# A minibinder against mouse pregnancy-specific glycoprotein 22

The surface covered by this binder is a patch of β-strands and adjoining loops on the Ig-like V-type domain of mouse pregnancy-specific glycoprotein 22. It mixes aliphatic and aromatic side chains with polar and charged ones. Nothing here is measured: every structure and every outcome is a computed prediction.

Target sequence: PVPPHAAEGERVLLQVHNLPEDVQTFLWYKGVYSTQSFKITEYSIVTESLINGYAHSGREILFINGSLLLQDVTEKDSGFYTLVTIDSNVKVETAHVQVNV

Starting binder, 76 residues: PEKYEYPDVKSFDEMLEKIREFLRENGLDDSDYSSFFGVEGDESNLDAPGERDVSLMRRNPKTGERETIYFRFIIN

Modelled complex:
């Protein structure tokens, strides 16, 4: 699936389609790499804890199914976003989503 | 934990507005919180009628402790 093109000031939903039923952790990153400096947010379902990363802007909403809503977007929000999921067996999956603003 | 209830909002945007009003009225800075939206369903229709459980979470920058505020909204 391809996210729609968005005008500045609109919102963009980064949808997740292949979420494991037993997922325990979601991590979103700005860009194609999953390094600490690019982390937007991390949520653990088990501990019910949310951690804001260095790339967090305050305009993000994380849904229980792992989808990320970006609000009030600008040209700087364009590019790739990376979702990392960890399930109950510590299996790690990665997905990339492209956003065009 | 205490849930702040809003039983009659018209839209997702009104829900967000109510959250922003709550934070302002309590002297809280919304830039410190990340929102977690615990609803199953079609995220492509954000205004669908139904319940929304929302958690606002932060690590308090002064104490280092995790703080969570819980809300329940009903979109009608």
């Amino acid at each position: 699936p391809v996210p729609p093109h968005a005008a500045e000031g609109e919102r963009v939903l980064l949808q997740v389609h292949n979420l494991p039923e037993d997922v325990q952790t979601f991590l979103w990153y700005k860009g194609v790499y999953s390094t600490q400096s690019f982390k937007i947010t991390e949520y653990s379902i088990v501990t019910e804890s949310l951690i804001n990363g260095y790339a967090h802007s305050g305009r993000e909403i994380l849904f229980i199914n792992g989808s990320l809503l970006l609000q009030d977007v600008t040209e700087k929000d364009s590019g790739f976003y990376t979702l990392v999921t960890i399930d109950s067996n510590v299996k790690v999956e990665t997905a990339h989503v492209q956003v065009n603003v | 934990p205490e849930k702040y209830e809003y039983p009659d909002v018209k839209s997702f945007d009104e829900m967000l507005e109510k959250i922003r009003e709550f934070l302002r009225e309590n002297g809280l800075d919304d830039s410190d919180y990340s929102s977690f939206f615990g609803v199953e369903g079609d995220e492509s229709n954000l205004d669908a009628p139904g319940e929304r459980d929302v958690s606002l979470m932060r690590r308090n920058p002064k104490t280092g402790e995790r703080e969570t505020i819980y809300f329940r909204f009903i979109i009608n």

Each mutant carries one edit to the binder and is compared with the parent, the best design up to that point.

## Strand 2 and helix 1

Would the F37I mutant be expected to lose grip on the target?

Result: No, its predicted grip tightens, and F37I is carried forward. The starting binder cannot be placed reliably on the target. In the mutant, I37 on strand 2 rests against target I61 and F63, while its backbone hydrogen-bonds to that of target L62 and I64. A β-branched side chain favours strand geometry, which may support this pairing.

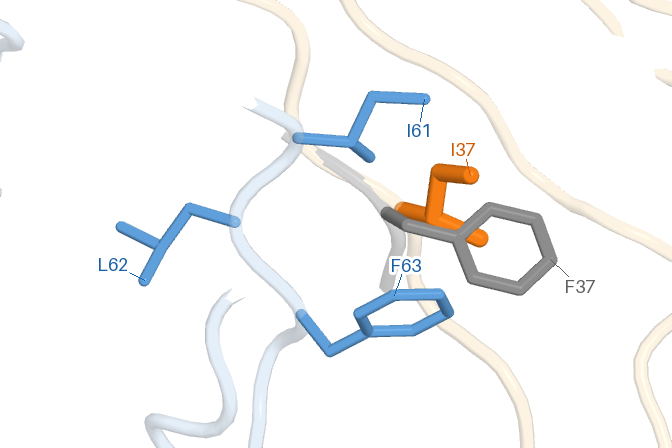
F37I beside target I61, L62 and F63, with the old side chain gray, the new one orange and target residues blue. In every panel, a dashed line is a polar contact in that particular model; only those that persist from model to model count as bonds in the text.

Is I37M a help, a hindrance or neither for predicted binding?

Result: Neither, really, and the parent keeps I37. Methionine reaches the same target side chains, I61 and F63, and preserves the backbone pairing, so it seems an adequate substitute in this parent.

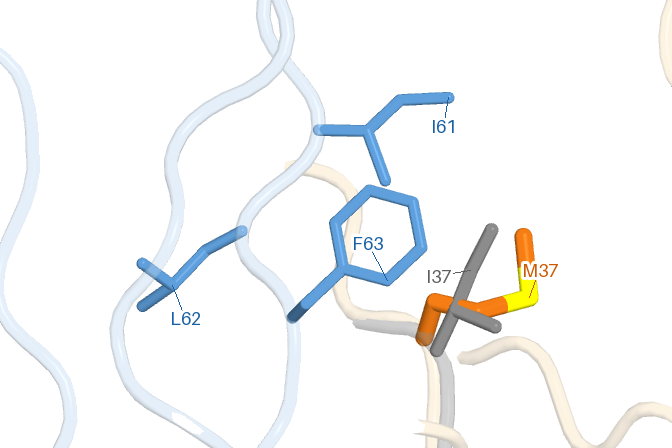
I37M beside target I61, L62 and F63.

Is F12D predicted to be a favourable edit?

Result: No, it is strongly unfavourable and is dropped. F12 on binder helix 1 lies against target I61 and L69, whereas the aspartate mutant has no dependable binding position. A short, charged side chain is probably a poor partner for these hydrocarbon groups.

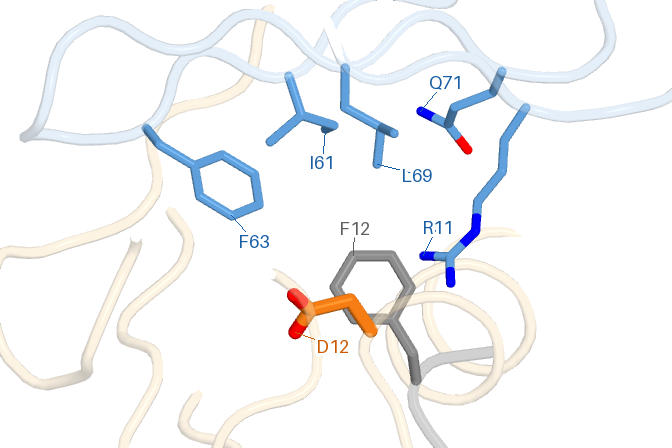
F12D with target R11, I61, F63, L69 and Q71.

## The loop after strand 2

Would E43R loosen the binder's modelled grip?

Result: Yes, it loosens, so E43 stays. The glutamate touches target L13 and F63 and hydrogen-bonds to target N65 and S67. With arginine, the binder's placement becomes uncertain, plausibly because this side chain cannot accept hydrogen bonds as a carboxylate does.

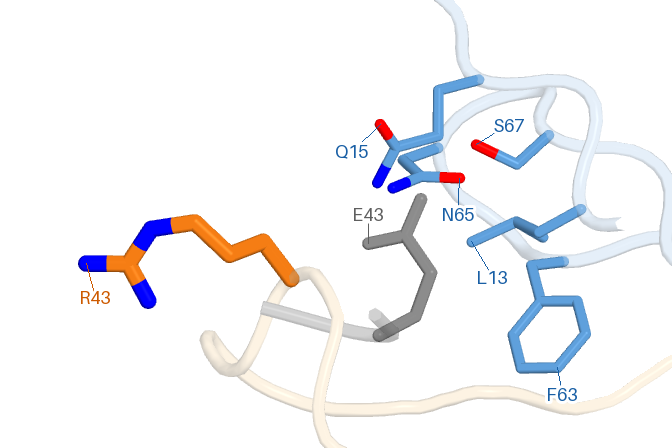
E43R with target L13, Q15, F63, N65 and S67.

What is the computed verdict on S44M: help, hindrance or neither?

Result: Neither, and the parent stands. S44 only grazes target L13 and Q15. Methionine settles against that glutamine, but binder L46 loses contact with target R11, so gain and loss may cancel.

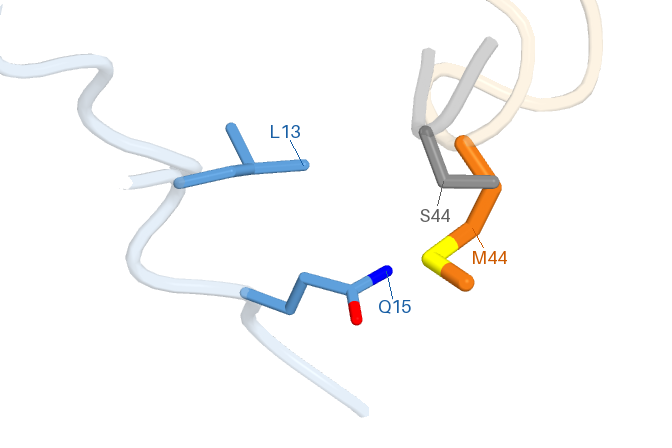
S44M near target L13 and Q15.

## Strand 2 and its exit

Is F36V favourable for predicted binding?

Result: Yes, strongly, and this mutant becomes the parent. F36 contacts target Y43, L62 and I64; valine keeps Y43 and I64. Elsewhere, binder V39 now meets target F63, and binder D42 and Y70 hydrogen-bond to target Q15 and E48, respectively. The smaller, strand-favouring residue may let the whole binder seat better.

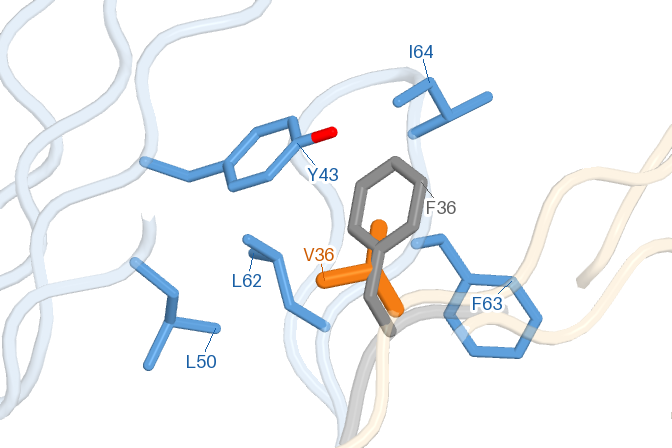
F36V among target Y43, L50, L62, F63 and I64.

If V39I were made, would the binder be expected to lose grip?

Result: No, its predicted grip stays about the same, and V39 remains. Both residues lean on target F63 from the loop, and the extra carbon finds no new partner.

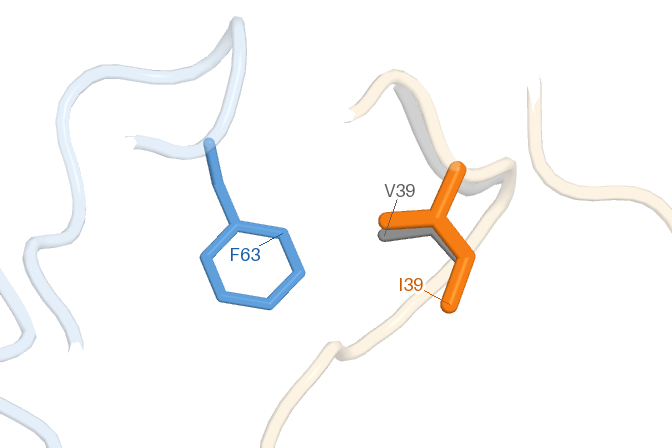
V39I next to target F63.

## Helix 1 and strand 4

Does F12A help modelled binding, hinder it or do neither?

Result: It hinders greatly and is set aside. In this parent, F12 covers target R11, I61 and L69. With alanine, no convincing complex emerges. Since alanine adds no charge, losing the large ring appears damaging in itself.

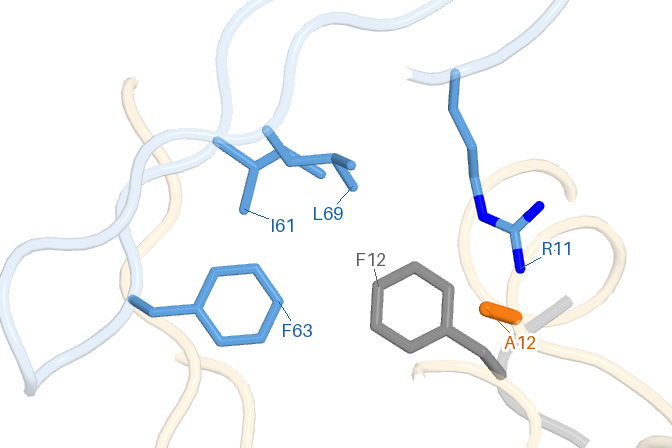
F12A with target R11, I61, F63 and L69.

Do the predictions make R66K a favourable edit?

Result: It is neutral, and R66 is retained. On strand 4, arginine touches target S49 and hydrogen-bonds to the backbone of target L50. Lysine bonds instead to the backbone of target T47 and E48, while binder E43 gains a hydrogen bond to target Q15. One long, positive donor apparently substitutes for another.

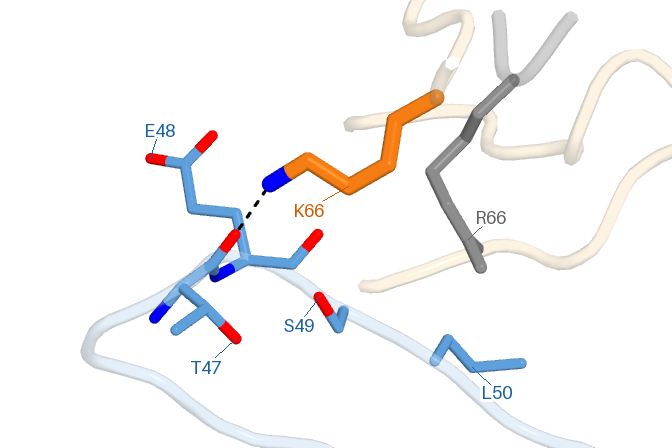
R66K alongside target T47, E48, S49 and L50.

Would F12V cost the binder any of its predicted grip?

Result: Yes, a great deal, so F12 stays. The ring's contacts with target R11, I61 and L69 give way to a binder that cannot be positioned with confidence. Valine is hydrophobic but probably too short to span this patch.

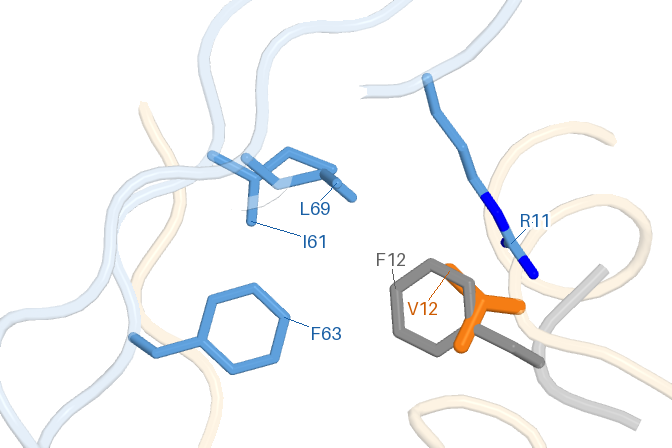
F12V with target R11, I61, F63 and L69.

## Along strand 2

For predicted binding, is S35E a help, a hindrance or neither?

Result: A large hindrance, and it is not kept. S35 pairs through its backbone with target L62, whereas glutamate merely brushes target N52 and H56, and the binder shifts. Binder S34 loses its contact with target L50 and its hydrogen bond to N52, and binder V36 trades target Y43 for L50. New links from binder F12 to target F63 and binder E43 to target Q15 do not compensate. A charge may be hard to accommodate beside the paired strands.

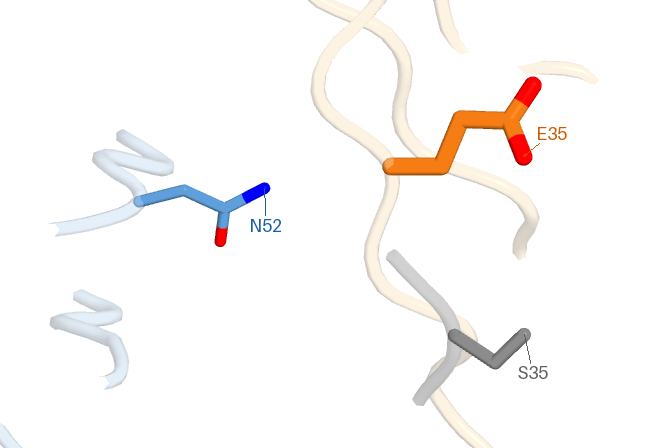
S35E near target N52, with the old binder laid onto the new pose.

With V36 now in the parent, is I37M predicted to be favourable?

Result: No, it is unfavourable, and I37 remains. Methionine retains the backbone pairing and the contacts with target I61 and F63, but binder L16 loses target I61 and binder L46 loses target R11. The edit was neutral earlier, so the fit with V36 may be more sensitive to shape here.

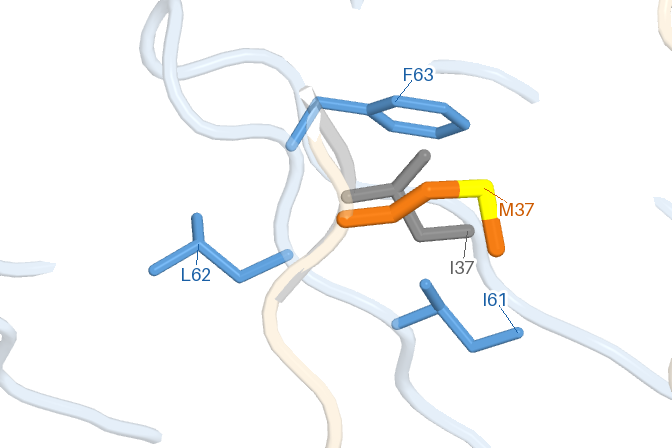
I37M beside target I61, L62 and F63.

Would the V36T mutant lose grip in the model?

Result: Yes, its predicted grip loosens, so V36 stays. Threonine keeps target Y43 but exchanges I64 for L50 and L62. Binder Y70 loses its hydrogen bond to target E48, although binder E43 gains one to target Q15. Threonine is about valine's size, suggesting that its hydroxyl suits these nonpolar surroundings less well than a methyl.

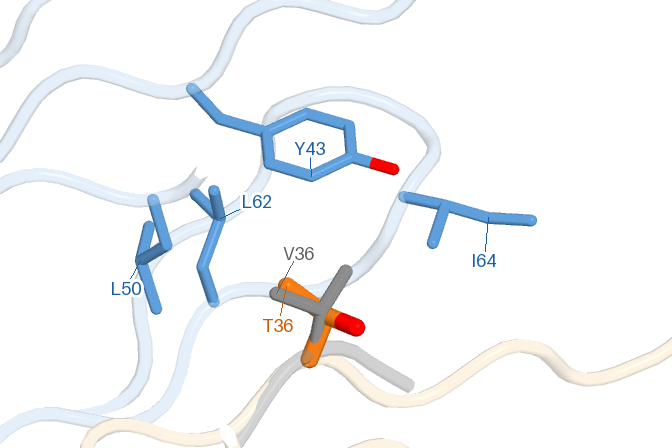
V36T among target Y43, L50, L62 and I64.

What is the predicted verdict on S35Y: help, hindrance or neither?

Result: A help, and S35Y joins the parent. Tyrosine preserves serine's backbone hydrogen bond with target L62 and adds contact with target I61. Its ring probably covers nonpolar surface that serine is too small, and glutamate too polar, to cover well.

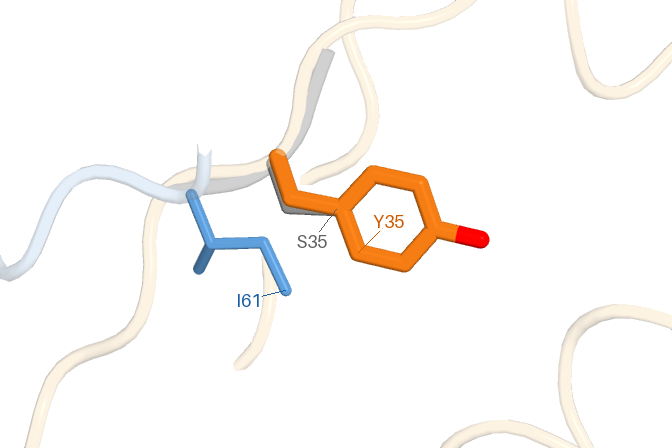
S35Y next to target I61.

## Strand 3 and the loop before it

Is M57F expected to favour binding?

Result: It is predicted to be neutral, and M57 stays. On strand 3, methionine touches target Y43. Phenylalanine also reaches target E48 and L50, and binder V36 picks up target L62. The contacts do not explain why these additions bring no benefit.

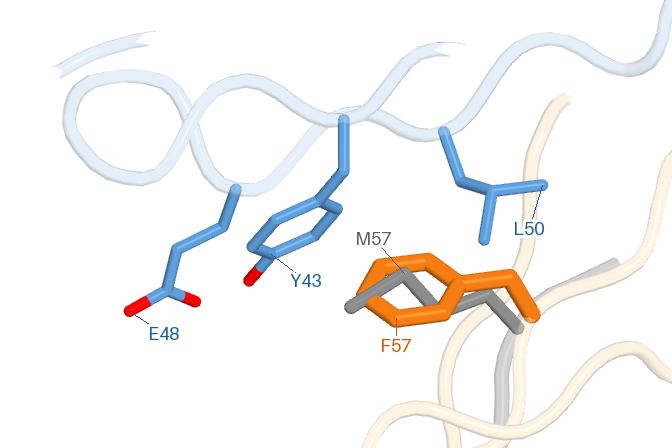
M57F with target Y43, E48 and L50.

In the parent carrying Y35 and V36, would E43R loosen the predicted grip?

Result: Yes, it loosens, and E43 is kept. Glutamate lies against target L13, F63 and S67 and hydrogen-bonds to target Q15, N65 and S67. Arginine makes no lasting contact, and binder V36 loses target I64. Again, the site seems to prefer a hydrogen-bond acceptor.

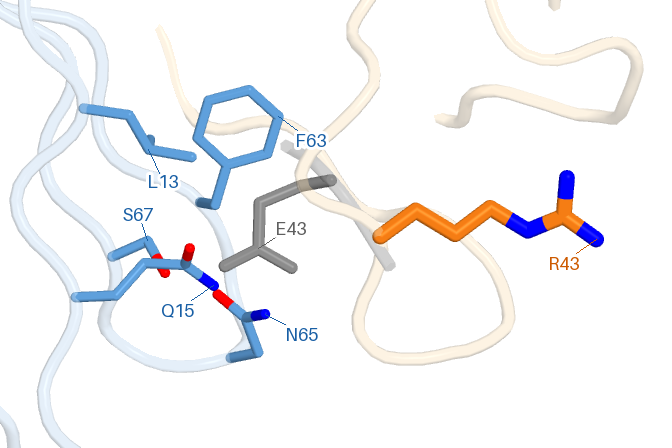
E43R with target L13, Q15, F63, N65 and S67.

## The whole interface

The best design overall is S35Y+F36V+F37I. It is predicted to bind far better than the starting binder, and its interface is modelled with confidence.

Final sequence: PEKYEYPDVKSFDEMLEKIREFLRENGLDDSDYSYVIGVEGDESNLDAPGERDVSLMRRNPKTGERETIYFRFIIN

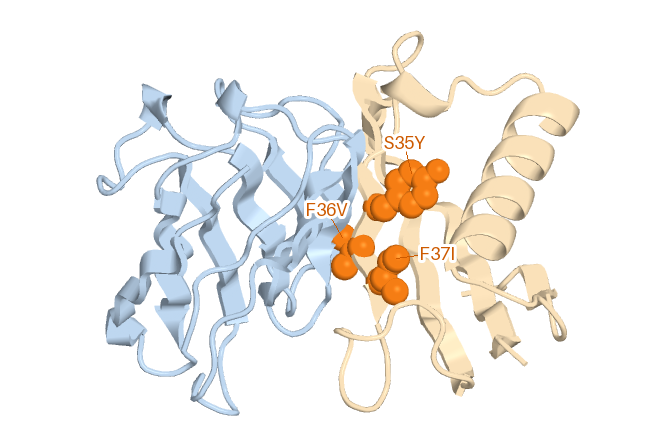
The final complex, with the target pale blue, the binder pale orange and the side chains of S35Y+F36V+F37I as orange spheres.

The predictions favour a binder strand that pairs with the backbone of target L62 and I64 and covers the nonpolar side chains nearby. That means tyrosine at binder position 35 against target I61, compact valine at 36 against target Y43 and I64, and isoleucine at 37 against target I61 and F63. Beyond the strand, they favour a large hydrophobic ring at binder position 12, over target R11, I61 and L69, and glutamate at 43 to accept hydrogen bonds from target Q15, N65 and S67.

On the binder, the predictions argue against small or charged replacements at 12, glutamate at 35, phenylalanine or threonine at 36, and arginine at 43. At 37 they disfavour phenylalanine, and also methionine once V36 is present. Positions 39, 44, 57 and 66 tolerate the edits tried without predicted gain, so a good fit at the central positions appears to matter more than simply adding contacts.